The target is the bacterial nucleoside diphosphate kinase regulator: MIKRKIYITEKDKVKLRNLFGKTLGMSNNDLKSMKELLEEIERAEVMTDENIDETVITMNSTFVVEDINTHKEYDYTIVYPEFADSSKNKISILAPVGTALLGYKVGDIVEWSVPAGKRKFRIKEMLYQPEAAVKSLNKVK

The starting nanobody, numbered sequentially along its chain: QVQLVESGGGLVQVGGSLRLSCVVSGSSISLFDMGWYRQAPGKRREMVADIPTFDRTKYAGSVKGRFTISRDNAKKTSYLQMNNVKPEDTGVYYCRLLDLPPYWGQGTQVTVSS

This is the structural model for those sequences.
Amino acid sequence: MIKRKIYITEKDKVKLRNLFGKTLGMSNNDLKSMKELLEEIERAEVMTDENIDETVITMNSTFVVEDINTHKEYDYTIVYPEFADSSKNKISILAPVGTALLGYKVGDIVEWSVPAGKRKFRIKEMLYQPEAAVKSLNKVK
Amino acid sequence: QVQLVESGGGLVQVGGSLRLSCVVSGSSISLFDMGWYRQAPGKRREMVADIPTFDRTKYAGSVKGRFTISRDNAKKTSYLQMNNVKPEDTGVYYCRLLDLPPYWGQGTQVTVSS
Repeated sequence: MIKRKIYITEKDKVKLRNLFGKTLGMSNNDLKSMKELLEEIERAEVMTDENIDETVITMNSTFVVEDINTHKEYDYTIVYPEFADSSKNKISILAPVGTALLGYKVGDIVEWSVPAGKRKFRIKEMLYQPEAAVKSLNKVK
Repeated sequence: QVQLVESGGGLVQVGGSLRLSCVVSGSSISLFDMGWYRQAPGKRREMVADIPTFDRTKYAGSVKGRFTISRDNAKKTSYLQMNNVKPEDTGVYYCRLLDLPPYWGQGTQVTVSS
């Protein structure tokens, strides 16, 4: 079966591999989500910061998702675990939402499995991508 | 199917203590950030405390040093220990499980009396 490819920067790939090293000793249940993310990262198309499309969800990107059925919208930022802050919708990459969304891009539809069944969400809008912000600054001259 | 049920609210005297519990059914909580929020009448819901899965807890400045958030993943429960309560702590307290979409409990009333 051919699994869907995602996009990731080289810097994010390195940092995520280091994160797995720091989380050794977690329970087997916690490691399942992390192992799934690692497999996805190893299959990912690796891009430079300069070449990654500005609509791709990278680490520290802020974006809008839309539930396809209800049309409700939610703003999220995917962060490394030490920067998680649920009051600002900063979700750890190790949480299921982060695992499901990293590396997809605006326009993609993502299936999300919850105990109540499957839900489909559209990645509707990129509000902030760090790589794009840096490129805007570097375009001076 | 995911439900959050808060309990432990009620009347408490100024300077007293109260412990709130939030029991989650229909999901594990081990990979999700959880938090406690409160809403006084006529005001916006505000964050009180946040407990991430993999990082340290965070508190609103107004409760820091007085309130403590904790969790028991095996019991699917988050706790909010409220010490040295003040009149401004009065409100409905909600727990939140941050998923897509976020899940909220129905809330538990806390009333601080002089």

All structures and binding outcomes here are computed, with each design judged by scoring its predicted complex.

The first trial puts aspartate in place of Ser27 in CDR1, and glycine in place of Leu98 and leucine in place of Tyr103 in CDR3. Leu98 packs against the target's Ser86 and Ile91, while Ser27 grazes its Pro115 and Tyr103 its Val114 and Arg119. The set is predicted to destabilize the complex, so the starting design remains the reference. No reliable pose emerges. Lost packing at position 98 is a plausible cause, though it is not isolated.

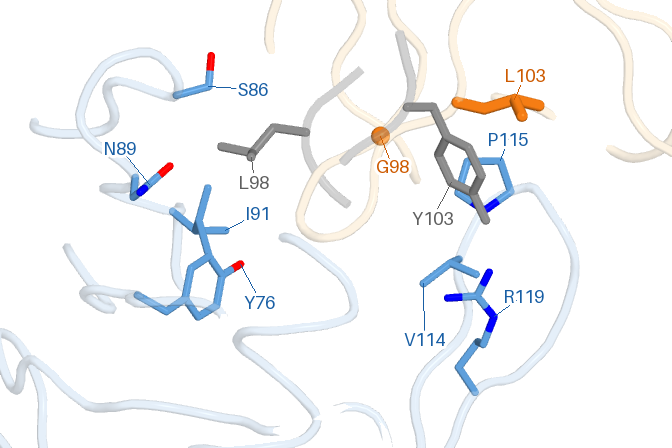
Glycine at 98 and leucine at 103 near the target's Ser86, Ile91 and Val114, with old side chains gray, new ones orange and target residues blue. The close-ups each come from a single predicted structure, whose polar contacts are dashed; the text goes by what most predictions agree on, which may be fewer bonds.

The second trial places alanine at CDR1 Phe32, which rests on the target's Pro96, and methionine at Leu98. The score is essentially unchanged, and neither is kept. Ala32 has no lasting contact, while Met98 holds the target's Ser86 and Ile91 and adds Asn89. Either the ring is dispensable or the flexible, hydrophobic methionine offsets its loss.

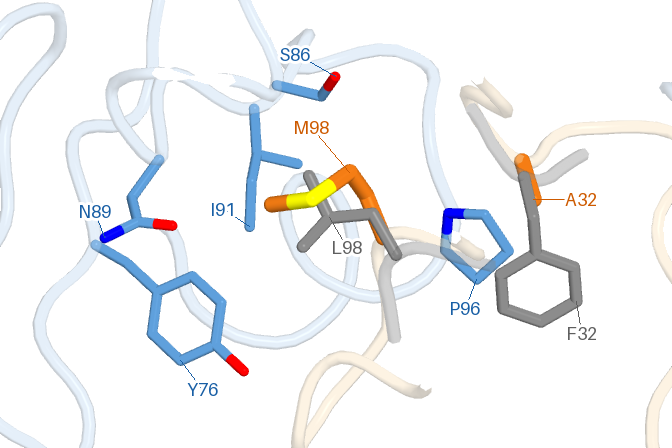
Methionine at 98 and alanine at 32, with the target's Ser86, Asn89, Ile91 and Pro96.

Next come histidine in place of Asp33 in CDR1, and leucine in place of Phe54 and isoleucine in place of Lys58 in CDR2. Asp33 only brushes the target's Ala84, Ser86, Lys90 and Ser92; Phe54 packs on its Leu94, and Lys58 hydrogen-bonds to its Ala84 backbone. This design is superior by the score and becomes the reference. His33 packs against the target's Ala84, Ser86, Ile91 and Ser92 and bonds to the Ser92 backbone. Leu54 adds target Met26, and Ile58 lies against target Asp85. Fuller packing and less negative charge near Asp85 may both help, but the three changes share the credit.

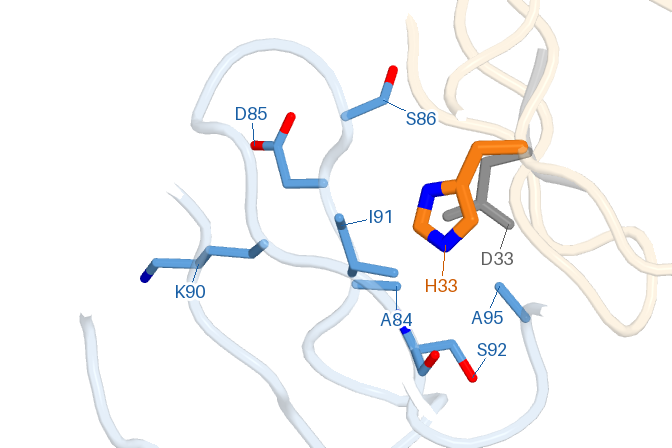
Histidine at 33 among the target's Ala84, Ser86, Ile91 and Ser92.

The fourth trial has asparagine in place of Asp50 in CDR2, methionine in place of Leu54 and proline in place of Leu98. Asp50 hydrogen-bonds to the side chain and backbone of the target's Ser86, despite sitting close to its Asp85; the leucines contact its Met26/Leu94 and Ser86/Ile91 patches, respectively. The result is far inferior by the score, and no dependable pose is found. Proline may distort CDR3, or asparagine may upset the bonds to Ser86, outweighing any relief of charge repulsion.

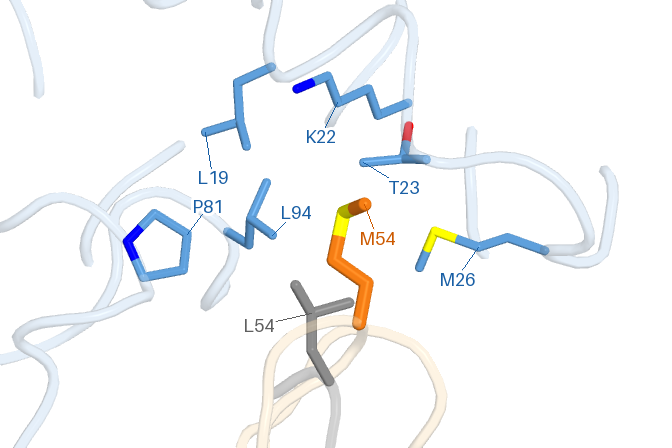
Methionine at 54 near the target's Met26, Pro81 and Leu94.

Tyrosine in place of Phe32, the ring on the target's Pro96, is then tried alone. Predicted stability stays about level, and the reference stands. Tyr32 keeps the same packing, and its hydroxyl apparently finds nothing useful to do.

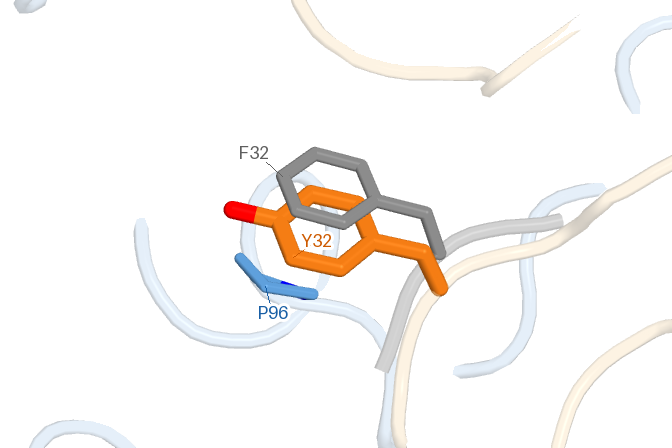
Tyrosine at 32 beside the target's Pro96.

The sixth trial combines alanine in place of His33, tyrosine in place of Leu100 and tryptophan in place of Tyr103. His33 holds the target surface around Ser92, and Tyr103 has no stable contact. Leu100, in CDR3, sits among the target's Val65, Tyr74, Tyr76, Trp112 and Phe121. The combination is predicted to destabilize the complex severely, and its placement is uncertain. Alanine presumably gives up the histidine's packing, while tyrosine may crowd the aromatic pocket.

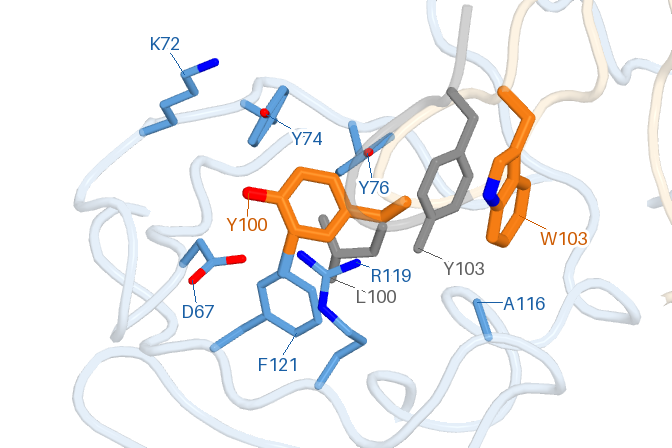
Tyrosine at 100 and tryptophan at 103, with the target's Tyr74, Tyr76, Arg119 and Phe121.

In the seventh trial, phenylalanine replaces Leu54, tyrosine replaces Ile58 and serine replaces Arg96 in CDR3. The first two pack on the target's Met26/Leu94 patch and Asp85, and Arg96 hydrogen-bonds to its Asn89 and Ser86 backbone. By the score, the design is far inferior, with no trustworthy pose. The starting design accommodates Phe54, so suspicion falls more on the other changes or their combination.

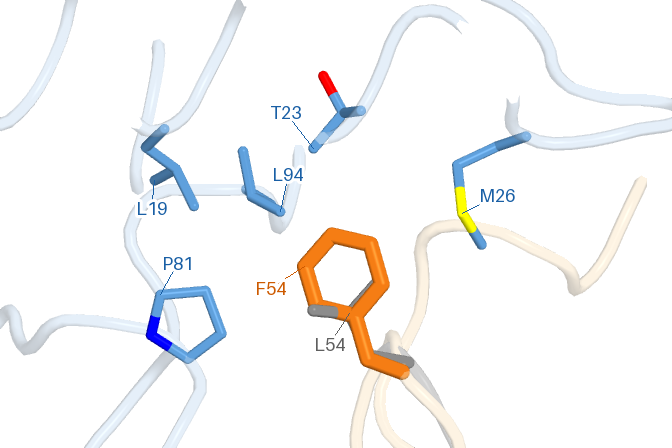
Phenylalanine at 54 near the target's Met26, Pro81 and Leu94.

The eighth trial uses glycine in place of Pro101, a CDR3 residue lying against the target's Tyr74 and Arg119. This is predicted to destabilize the complex. Gly101 makes a backbone hydrogen bond to the target's Tyr76, but the proline's packing disappears, and neighboring Leu100 leaves target Tyr74. The ring probably supplies both contact surface and loop rigidity that new hydrogen bonds do not replace.

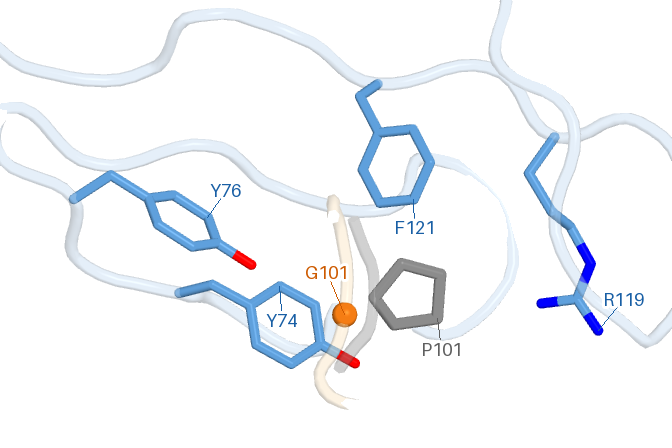
Glycine at 101 with the target's Tyr74, Tyr76 and Arg119.

Valine in place of Arg96, the partner of the target's Ser86 and Asn89, is the next change. It scores about the same as the reference and is not adopted. Val96 makes no sustained contact, but the binder's framework Tyr37 now bonds to the target's Ser86 backbone, and His33 shifts toward target Asp85. The arginine's bonds seem replaceable when neighbors adjust.

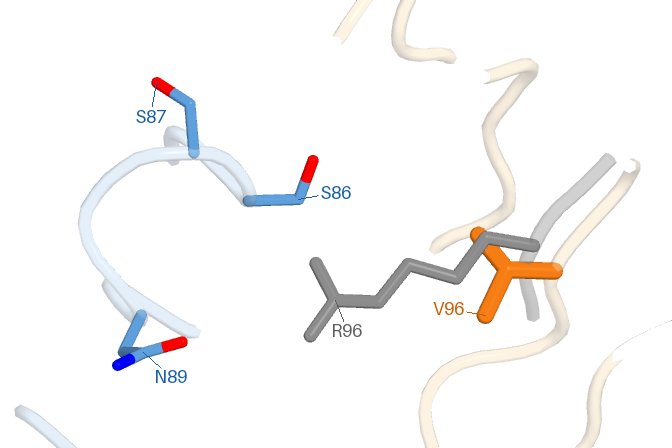
Valine at 96 near the target's Ser86, Ser87 and Asn89.

The tenth trial brings tyrosine in place of Leu54, serine in place of Ile58 and lysine in place of Leu100. The old residues contact the target's Met26/Leu94 patch, Asp85 and aromatic pocket, respectively. A large destabilization of the complex is predicted, with no credible pose. Burying lysine's charge in a hydrophobic pocket would be costly, although the CDR2 changes may contribute.

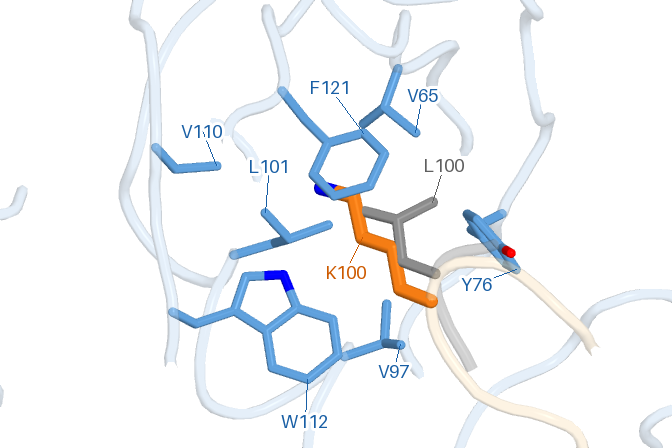
Lysine at 100, laid onto the earlier design's pose, among the target's Val65, Tyr76, Trp112 and Phe121.

Glycine in place of Leu54 is then paired with tryptophan in place of Leu100, altering the contacts with the target's Met26 and Leu94 and with its aromatic pocket. The pair is far inferior by the score and yields no settled pose. Glycine has no side chain to pack, and tryptophan may be too large for the pocket despite being hydrophobic.

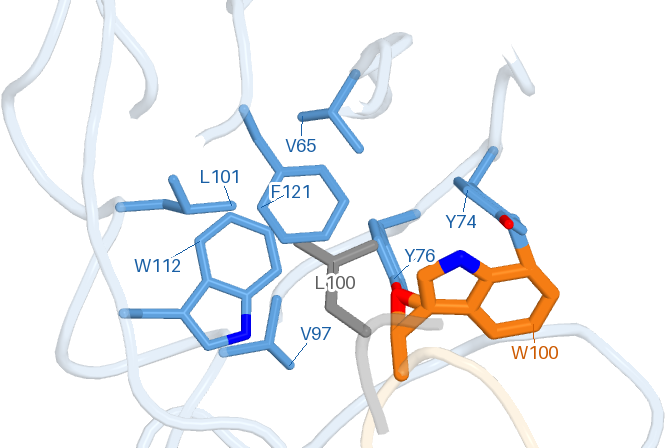
Tryptophan at 100 with the target's Val65, Tyr74, Tyr76, Trp112 and Phe121.

The twelfth trial takes isoleucine in place of Leu31, serine in place of Asp99 and leucine in place of Pro101. Leu31, in CDR1, skims the target around Asp30 and Pro96. Asp99, in CDR3, packs on the target's Trp112 and bonds through its own backbone to Tyr76, while Pro101 contacts target Tyr74 and Arg119. Together they are predicted to destabilize the complex greatly, leaving the pose unresolved. As with glycine at 101, losing proline's constraint may be part of the reason.

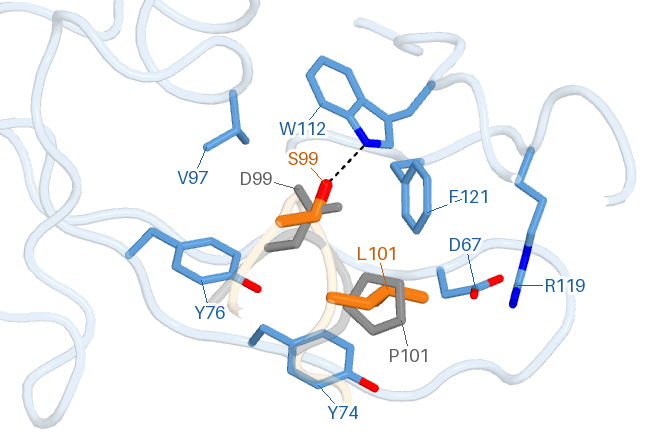
Leucine at 101 and serine at 99, with the target's Tyr74, Tyr76, Trp112 and Arg119.

Next, arginine takes the place of the pocket residue Leu100, and aspartate that of Tyr103, which has no persistent target contact. This design is far inferior by the score and cannot be placed reliably. Arginine is long and charged, and probably matches the hydrophobic pocket poorly, though the aspartate's share is unknown.

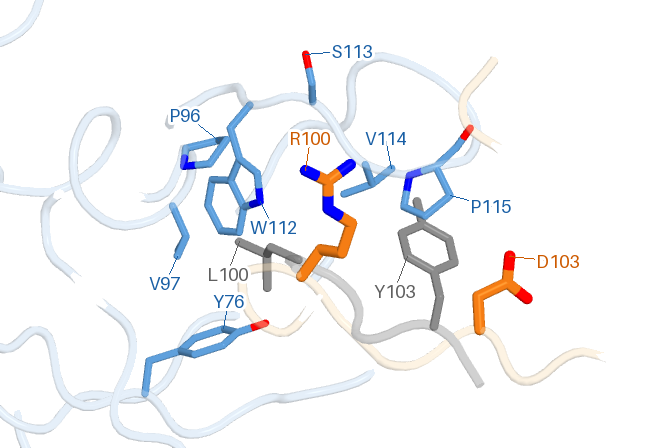
Arginine at 100 and aspartate at 103, with the target's Tyr76, Val97, Trp112 and Val114.

The fourteenth trial tests only asparagine in place of Leu100, within the target's aromatic pocket. The complex is predicted to be strongly destabilized, and no convincing pose remains. Asparagine is close to leucine in size but polar, so this isolated change suggests that the pocket needs a nonpolar occupant. The earlier tyrosine and tryptophan designs hint that size matters too.

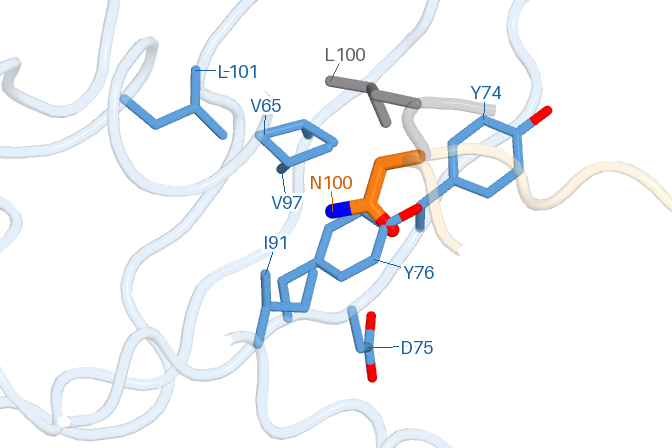
Asparagine at 100, laid onto the earlier design's pose, among the target's Val65, Tyr74, Tyr76 and Val97.

The fifteenth trial sets asparagine in place of Ser30 and isoleucine in place of Met34, two CDR1 residues without regular target contact. The pair is predicted to stabilize the complex and is carried into the reference. Asn30 just reaches the target's Asn29, and Ile34 still makes no steady contact. The binder's Phe32 gains target Ala95 and its Leu98 gains Asn89, while Leu100 loses Tyr74. These contacts hardly explain the gain; an effect on CDR1 shape is possible.

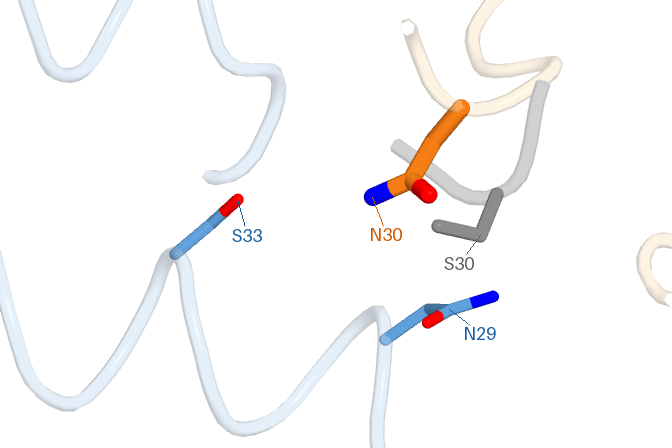
Asparagine at 30 near the target's Asn29 and Ser33, with the old binder laid onto the new pose.

Alanine in place of Pro52 follows, at a CDR2 position that packs on the target's Ala84. The design is far superior by the score and becomes the reference. Ala52 itself scarcely meets that residue, but the binder's His33 moves from target Ile91 and Ser92 to Asp85 and Ser86, hydrogen-bonding to the Ser86 backbone. The smaller, less constrained residue probably lets the binder settle better against this target loop.

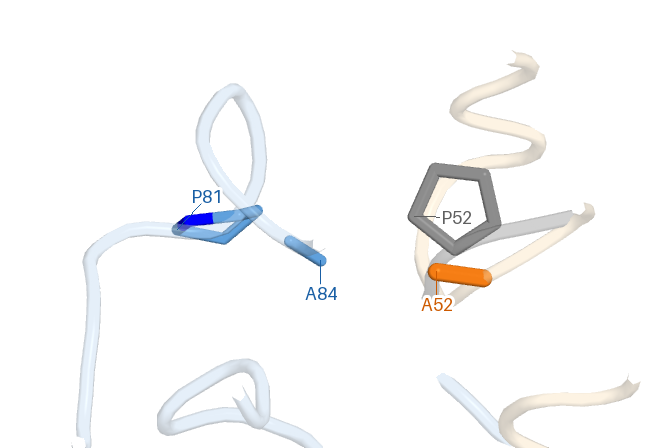
Alanine at 52 beside the target's Pro81 and Ala84.

The seventeenth trial puts serine in place of Asn30, tyrosine in place of Phe32 and aspartate in place of His33. Asn30 grazes the target's Asn29, Phe32 packs on its Asn29, Ala95 and Pro96, and His33 holds its Ala84–Ser86 stretch. The changes are predicted to destabilize the complex heavily and are dropped. Ser30 brushes target Asp30, Tyr32 keeps only Pro96, and Asp33 makes merely glancing contacts. The binder's Tyr37 also loses its bonds to target Ser86. Since Tyr32 was neutral earlier, the likeliest culprit is Asp33, which surrenders packing and brings negative charge near the target's Asp85.

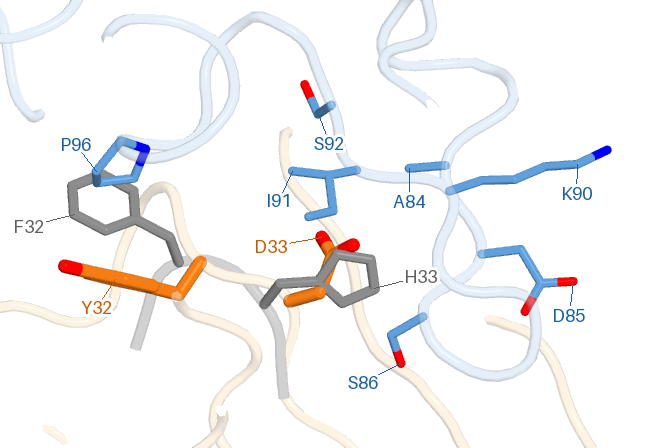
Aspartate at 33 and tyrosine at 32, with the target's Asp85, Ser86, Ser92 and Pro96.

The best design is that of the sixteenth trial, carrying Asn30, His33, Ile34, Ala52, Leu54 and Ile58. It is far superior to the start by the score, and its interface is predicted with confidence: QVQLVESGGGLVQVGGSLRLSCVVSGSSINLFHIGWYRQAPGKRREMVADIATLDRTIYAGSVKGRFTISRDNAKKTSYLQMNNVKPEDTGVYYCRLLDLPPYWGQGTQVTVSS

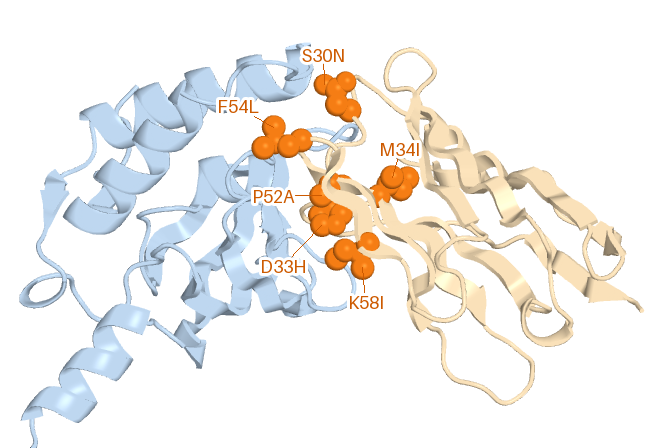
The final complex, with the target pale blue, the binder pale orange and side chains differing from the start as orange spheres.

The predictions favor a binder that covers three regions of this target. In the pocket of target Tyr76, Val97, Trp112 and Phe121, they favor leucine at binder position 100, with Pro101 beside it against target Tyr74 and Arg119. Every design with a polar, charged or aromatic residue at 100, or without the proline, scores lower, though only Asn100 and Gly101 are tested alone.

At the target's Ala84–Ser87 loop, they favor the binder's His33, Tyr37 and Asp50 as hydrogen-bond partners for Ser86, a small alanine at 52, and hydrophobic side chains at 58 and 98. Aspartate at 33, proline at 52, and glycine or proline at 98 appear best avoided. On the target's Met26/Leu94 patch, the preferred design has leucine at 54, although its individual contribution is unresolved. Asn30 and Ile34 are favored as a pair, while binder positions 32 and 96 show some tolerance for change.